Side-chain replacements in a minibinder against the toxin RelE

The site considered here on RelE, a bacterial addiction module toxin, poses a problem of mixed chemistry. Its strands carry isoleucine and leucine among charged residues, with acidic groups and a lysine-bearing helix nearby. A binder must cover the nonpolar side chains while leaving their polar neighbours paired or solvated.

Target sequence: MIVRFSKTYKKQYKKLTPKLQKQTRLRIELWQEDPGNAILRHHELKGKLKGSYSINITGDVRAIYEIIDDEIYLYQMIGTHSQLYE

Starting 81-residue binder: MSSAIYDMSEDDLFEIVEEMVIKAESPGQLKDFFDRWSREYRKNGKGKLFKRVVRRILKKIDDYPKFKKELEEILKEVLSQ

Predicted starting complex, target first:
Amino acid sequence: MIVRFSKTYKKQYKKLTPKLQKQTRLRIELWQEDPGNAILRHHELKGKLKGSYSINITGDVRAIYEIIDDEIYLYQMIGTHSQLYE
Amino acid sequence: MSSAIYDMSEDDLFEIVEEMVIKAESPGQLKDFFDRWSREYRKNGKGKLFKRVVRRILKKIDDYPKFKKELEEILKEVLSQ
């Protein structure tokens, strides 16, 4: 498992509060250790983002990733529902 | 392909490519990887970025002894494109 972050994700992450940045790191760690944990609400996305996956960070904030060559887990976006889909 | 793969920093891309080189179990895996990724980066206007990464690998070629000869040939081919 190779975990990497896009430039867009990094920009969005930098805009989060320090508290939310810390929560994000904890949730990605949880996702690596226990991807089925209910608090993550981990699932494949539909429609335009079909083939990508979502994990919940807190409240309405989610992180979106895709899998490349079955080995690379590339986090592409992080934000609220409206930030990600509008 | 509508992927964020082209939205990575050069350093992140280098780390991925280096890991794939180290993990390769055959020269065929190396050739398949570089053929696919160089082509996709060129198609998306990022060929120069991929070439910079390839040059960094070639500069450190002695760090990758397992398939060094085949790797060197593959990297030089990518740079000629």
């Amino acid at each position: 498992m190779i975990v990497r972050f896009s430039k867009t994700y990094k920009k969005q992450y930098k805009k989060l509060t320090p508290k939310l940045q810390k929560q994000t790191r904890l949730r990605i760690e949880l996702w690596q250790e226990d991807p089925g944990n209910a608090i993550l609400r981990h699932h494949e996305l539909k429609g335009k983002l079909k083939g990508s996956y979502s994990i919940n960070i807190t409240g309405d904030v989610r992180a979106i990733y895709e899998i490349i060559d079955d080995e690379i887990y590339l986090y592409q976006m992080i934000g609220t529902h409206s930030q990600l889909y509008e | 392909m509508s992927s964020a793969i082209y939205d990575m920093s050069e350093d992140d891309l280098f780390e991925i490519v280096e890991e794939m080189v180290i993990k390769a179990e055959s020269p065929g895996q190396l050739k398949d990887f570089f053929d696919r990724w160089s082509r996709e980066y060129r198609k998306n206007g990022k060929g120069k970025l991929f070439k910079r990464v390839v040059r960094r690998i070639l500069k450190k070629i002695d760090d990758y002894p397992k398939f060094k000869k085949e790797l060197e040939e593959i990297l030089k081919e990518v740079l000629s494109q």

All structures and outcomes described here are computed predictions, not measurements. Each trial modifies the parent sequence, meaning the best design so far, and its replacements are discarded unless stated otherwise. Residues belong to the binder unless assigned to the target.

In trial 1, the p.Glu19Arg + p.Lys43Glu + p.Glu77Lys variant is predicted to lose affinity. Of the original residues, only Glu19 in helix 1 has a steady partner, target Ile2. The variant cannot be placed reliably, so contacts do not explain the loss.

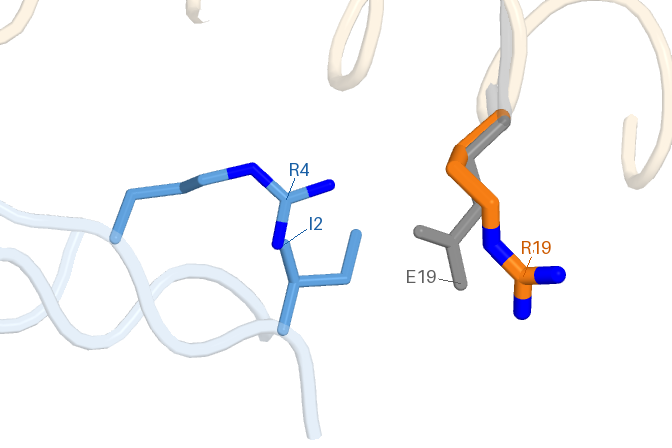
The p.Glu19Arg replacement with target Ile2 and Arg4, showing the old side chain in gray, the new in orange and target residues in blue. Throughout, dashed lines are the polar contacts of just the one model drawn; a bond that most other predictions lack is treated as absent in the text.

Trial 2, p.Glu19Tyr, is predicted to give a far better binder. Where glutamate only rests against target Ile2, tyrosine lies against target Met1, Ile2 and Glu71, hydrogen bonding to the Met1 backbone and to Glu71. A broad ring with a polar tip plausibly suits this mixed surface. The variant becomes the parent sequence.

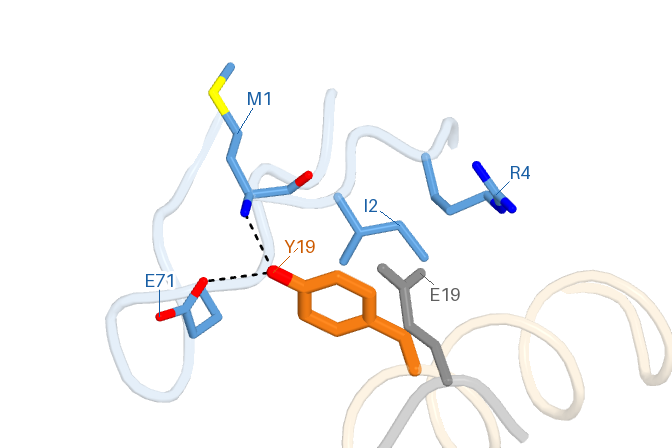
The p.Glu19Tyr replacement with target Met1, Ile2, Arg4 and Glu71.

In trial 3, the binder carrying p.Met8Lys + p.Asp12Ser + p.Lys23His is computed to bind less favorably than the parent sequence. Position 8 leaves target Leu74 for a salt bridge with target Glu33 in a different pose. Ser12 lacks the former salt bridges to target Arg4 and Lys10, and position 23 leaves target Glu71.

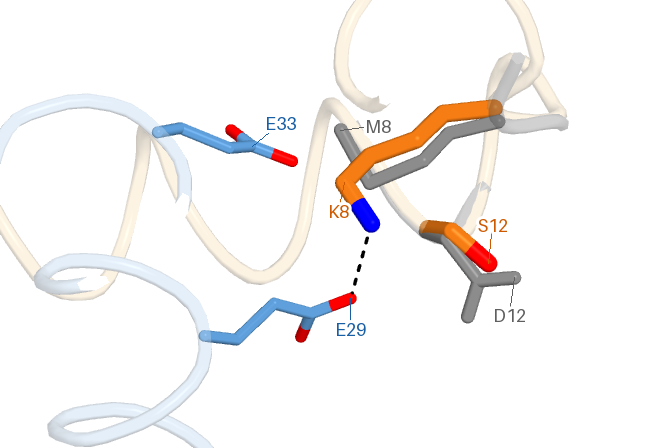
The p.Met8Lys + p.Asp12Ser replacements with target Glu29 and Glu33.

Trial 4 introduces p.Ile5Val + p.Ile16Met + p.Tyr19Gln, and the modelled hold is far looser. Met16 keeps the partners of isoleucine, but Val5 loses target Leu74 and Gln19 retains only target Ile2. Losing the tyrosine's ring and hydrogen bonds probably contributes.

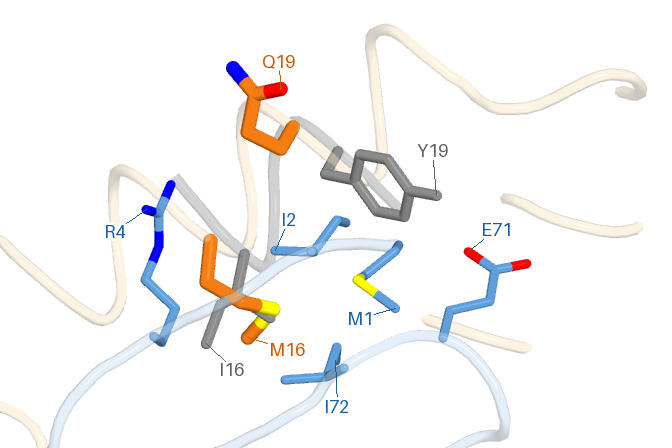
The p.Ile16Met + p.Tyr19Gln replacements with target Met1, Ile2, Arg4, Glu71 and Ile72.

In trial 5, the prediction for p.Asp7Glu is greatly reduced binding. In the loop before helix 1, Asp7 fits against target Ser6 and Lys7. Glutamate keeps hydrogen bonds to target Thr8 and the target Lys7 backbone, but loses that packing and a bond to the target Thr8 backbone. Charge is unchanged, so the extra methylene apparently spoils the fit.

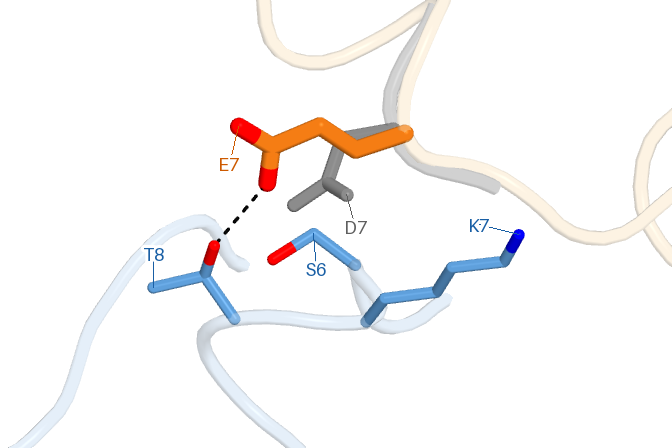
The p.Asp7Glu replacement with target Ser6, Lys7 and Thr8.

In trial 6, the p.Ser9Asp + p.Tyr41Trp variant is expected to gain affinity. Loop residue Ser9 only grazes target Lys7 and Lys10, whereas aspartate lies against the first and forms a salt bridge with the second. Position 41 has no lasting target contact before or after, making charge pairing the likelier cause, although it is not isolated. Both replacements are carried forward.

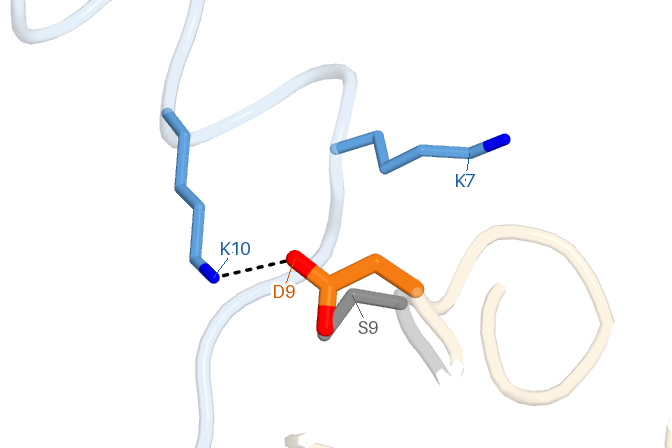
The p.Ser9Asp replacement with target Lys7 and Lys10.

Trial 7, p.Ile5Lys + p.Asp7His + p.Asp12Tyr, is predicted to give a far worse binder. No dependable pose emerges. The replacements put a charge where Ile5 meets target Ile68 and Leu74, and remove two carboxylates from beside the target's basic residues, either of which could be costly.

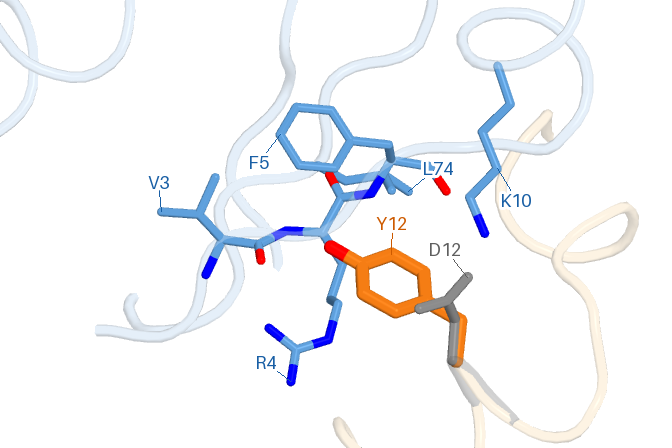
The p.Asp12Tyr replacement with target Arg4, Phe5, Lys10 and Leu74.

In trial 8, the binder carrying p.Ala4Arg + p.Ile5Leu + p.Glu15Asp is computed to bind much less favorably. Position 4 trades packing against target Leu74 and Gln76 for a salt bridge with target Glu66 and hydrogen bonds to target Lys48, Lys50 and Ser52. Leu5 loses target Leu74, while Asp15 still pairs with target Arg4. The pose shifts and Asp7 loses its backbone bond to target Lys7, suggesting that new contacts come at the loop's expense.

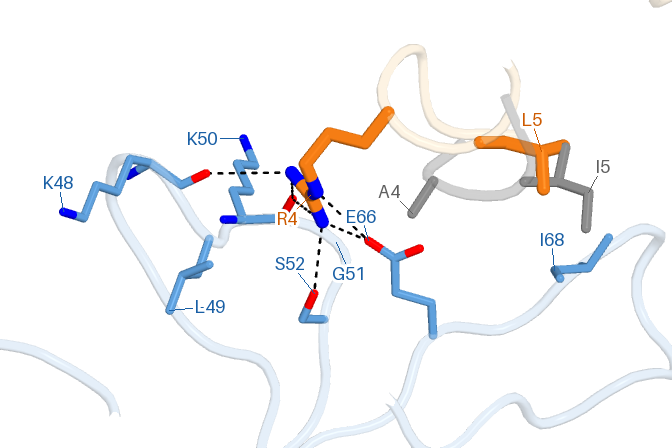
The p.Ala4Arg + p.Ile5Leu replacements with target Lys48, Lys50, Ser52, Glu66 and Ile68.

Trial 9 introduces p.Ile16Arg, and the predicted hold is much looser. Ile16 in helix 1 sits against target Arg4 and Ile72. The variant's placement is uncertain, but a long cation probably suits neither the like charge nor the nonpolar neighbour.

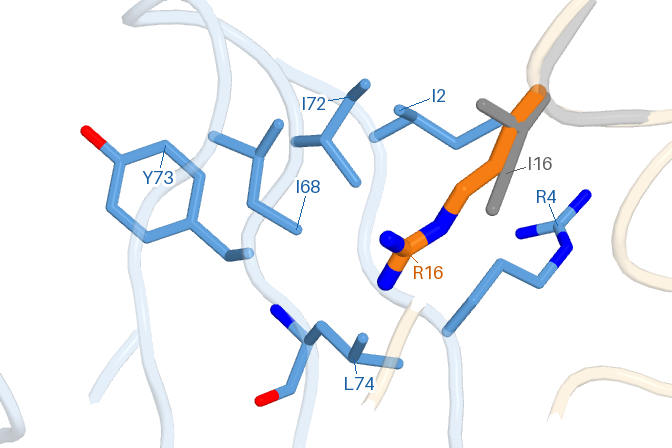
The p.Ile16Arg replacement with target Ile2, Arg4, Ile68, Ile72 and Leu74.

In trial 10, the computed verdict on p.Ala4Tyr + p.Tyr19Arg + p.Phe33Tyr is sharply reduced binding. Tyr4 finds new packing but lacks alanine's backbone bond to target Glu66, and Arg19 keeps only target Ile2. Position 33 merely brushes target Asp69 in either form. Asp7 also loses contacts, so the damage may be distributed.

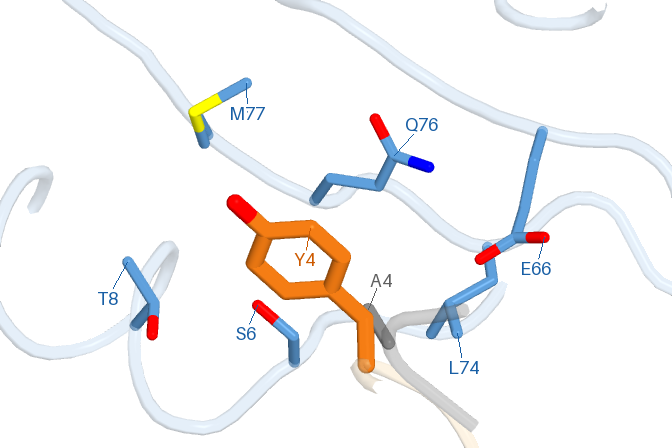
The p.Ala4Tyr replacement with target Ser6, Thr8, Glu66, Gln76 and Met77.

In trial 11, the p.Glu15Val + p.Tyr19Gln + p.Phe33Tyr variant is predicted to lose much affinity. Val15 still touches target Arg4 but cannot form the salt bridge, Gln19 again gives up target Met1 and Glu71, and Tyr33 has no steady partner. The lost polar bonds along helix 1 are a plausible cause.

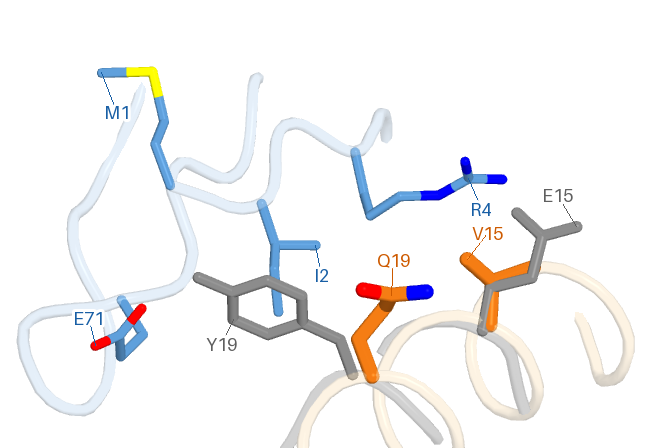
The p.Glu15Val + p.Tyr19Gln replacements with target Met1, Ile2, Arg4 and Glu71.

Trial 12, p.Tyr19Phe + p.Phe33Trp + p.Arg36Glu, is expected to give a far worse binder. Phenylalanine lacks the hydrogen-bonding hydroxyl, and Glu36 in helix 2 reverses the charge that pairs with target Asp69. With three replacements and no reliable pose, the hydroxyl's own value remains unknown.

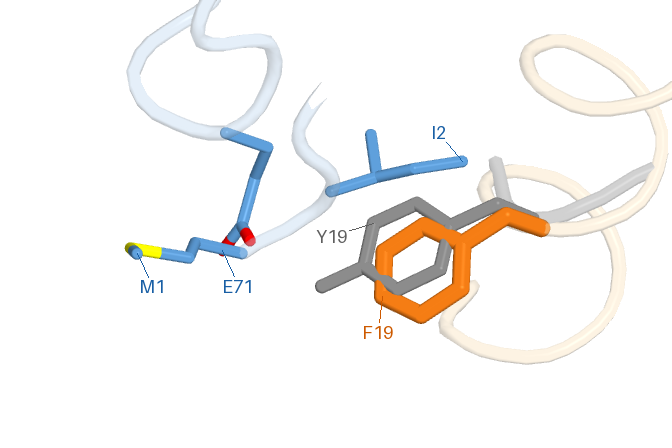
The p.Tyr19Phe replacement with target Met1, Ile2 and Glu71.

In trial 13, the binder carrying p.Asp7Gln + p.Asp12Glu is computed to bind far less favorably. Its pose is unresolved. Glu12 retains the charge that pairs with target Arg4 and Lys10, whereas Gln7 is both longer and neutral, which may disturb the close fit implied by trial 5.

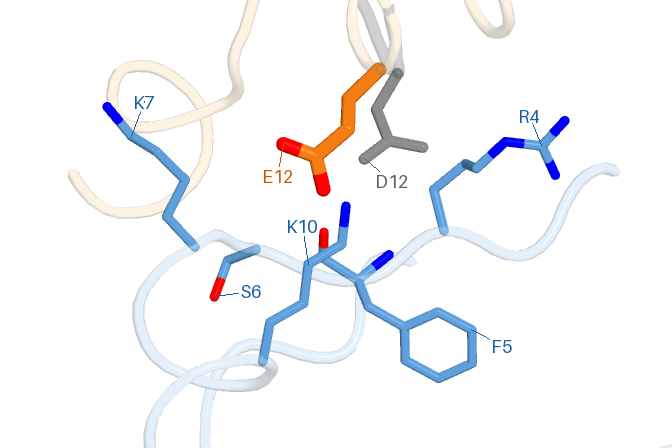
The p.Asp12Glu replacement with target Arg4, Phe5, Ser6, Lys7 and Lys10.

Trial 14 introduces p.Met8Ala + p.Asp9Ile + p.Ile16Val, and the modelled hold is far looser. The replacements shorten side chains facing target Leu74 and Ile72 and remove a carboxylate paired with target Lys10. The variant has no trustworthy placement, and these effects cannot be separated.

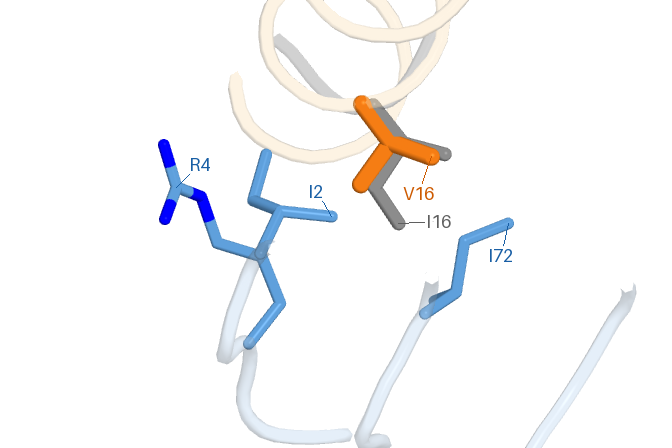
The p.Ile16Val replacement with target Ile2, Arg4 and Ile72.

In trial 15, the prediction for p.Met20Val + p.Trp37Tyr is greatly reduced binding. Met20 in helix 1 and Trp37 in helix 2 both cover target Ile72, and neither smaller residue does. Tyr37 preserves a hydrogen bond to target Asp69, which points to lost nonpolar packing as the cause.

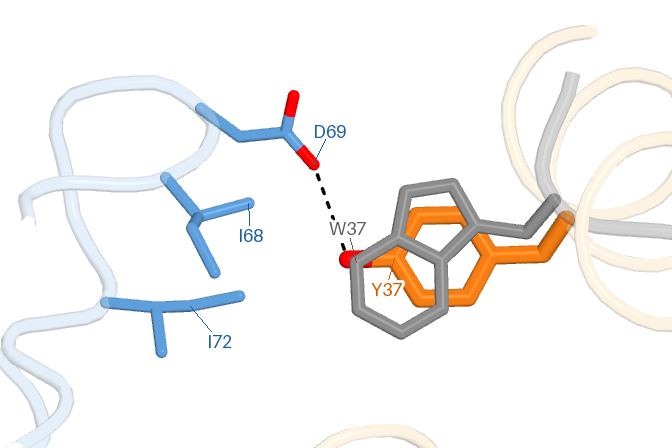
The p.Trp37Tyr replacement with target Ile68, Asp69 and Ile72.

In trial 16, the p.Ser3Asn + p.Trp37Asn variant is expected to lose much affinity. In the parent sequence, Ser3 hydrogen bonds to target Glu66 and Trp37 spans target Asp69 and Ile72. The new contacts cannot be assigned, but asparagine is probably too small and polar to stand in for an indole.

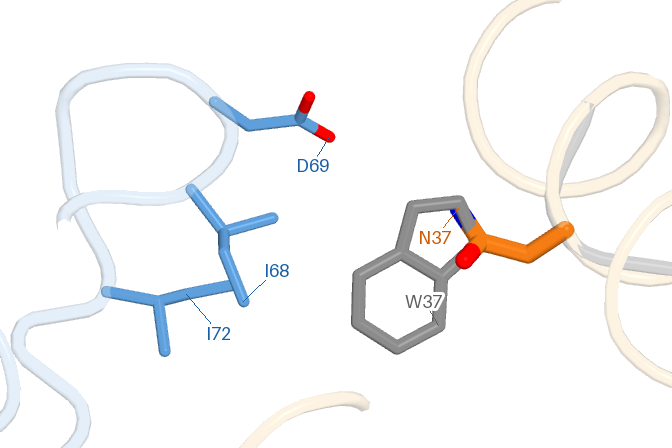
The p.Trp37Asn replacement with target Ile68, Asp69 and Ile72.

Trial 17, p.Met8Val + p.Asp12Thr + p.Ser38Ala, is predicted to give a better binder. Val8 keeps target Leu74 but releases target Phe5 and Ser6. Position 12 exchanges two salt bridges for packing against target Arg4 and a hydrogen bond to target Lys10, while position 38 still has no steady target partner. These contacts do not readily explain the gain, though threonine may cost less to desolvate and alanine may stabilize helix 2. All three replacements enter the parent sequence.

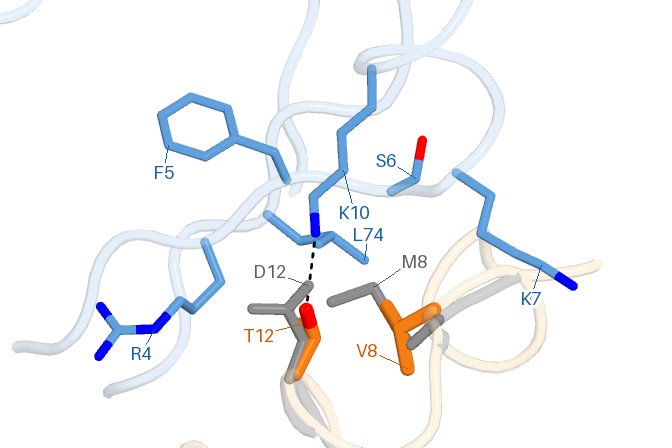
The p.Met8Val + p.Asp12Thr replacements with target Arg4, Phe5, Ser6, Lys10 and Leu74.

In trial 18, the binder carrying p.Ala4Lys + p.Thr12Glu is computed to bind much less favorably. Lys4 replaces a backbone bond to target Glu66 with a salt bridge, and Glu12 pairs with target Arg4 and Lys10. However, Ser3 loses target Glu66, and Ile5 yields target Ile68 and Leu74 to Tyr6. This loop rearrangement may outweigh the added charge pairs.

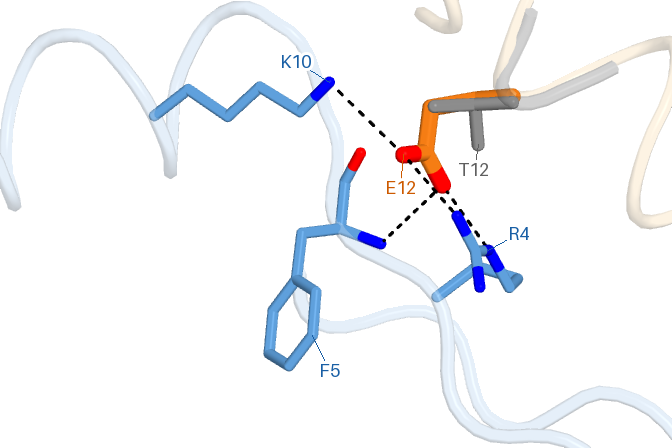
The p.Thr12Glu replacement with target Arg4, Phe5 and Lys10.

The best design is that of trial 17, carrying p.Met8Val + p.Ser9Asp + p.Asp12Thr + p.Glu19Tyr + p.Ser38Ala + p.Tyr41Trp. It is predicted to bind far better than the starting design, with a confidently modelled interface.

Final sequence: MSSAIYDVDEDTLFEIVEYMVIKAESPGQLKDFFDRWAREWRKNGKGKLFKRVVRRILKKIDDYPKFKKELEEILKEVLSQ

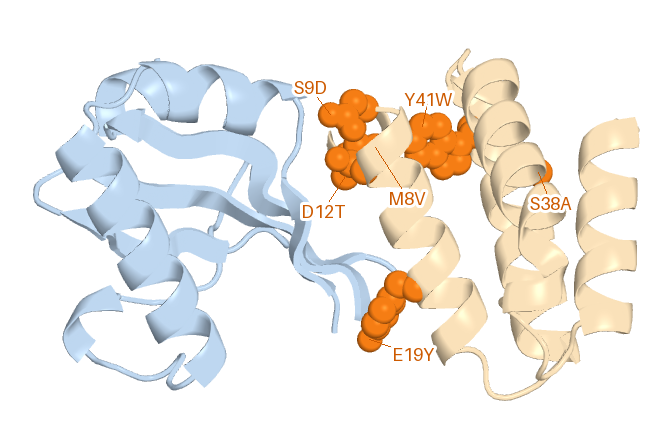
The final complex, with the target in pale blue, the binder in pale orange and side chains that differ from the start as orange spheres.

The predictions favor tyrosine at binder position 19 against target Met1, Ile2 and Glu71, a short aspartate at 7 beside target Ser6 to Thr8, and nonpolar isoleucine at 16 against target Arg4 and Ile72. Each preference is supported by a single replacement. Combined replacements suggest, less firmly, a small residue at 4, nonpolar residues at 5 and 8 over target Leu74, threonine at 12, and Met20 and Trp37 over target Ile72. Around these, the favored design pairs Asp9, Glu15 and Arg36 with target Lys10, Arg4 and Asp69, respectively. The predictions disfavor a longer side chain at 7, arginine at 16, and variants that enlarge position 4, uncover target Ile72, or gain salt bridges while displacing the binder's opening loop.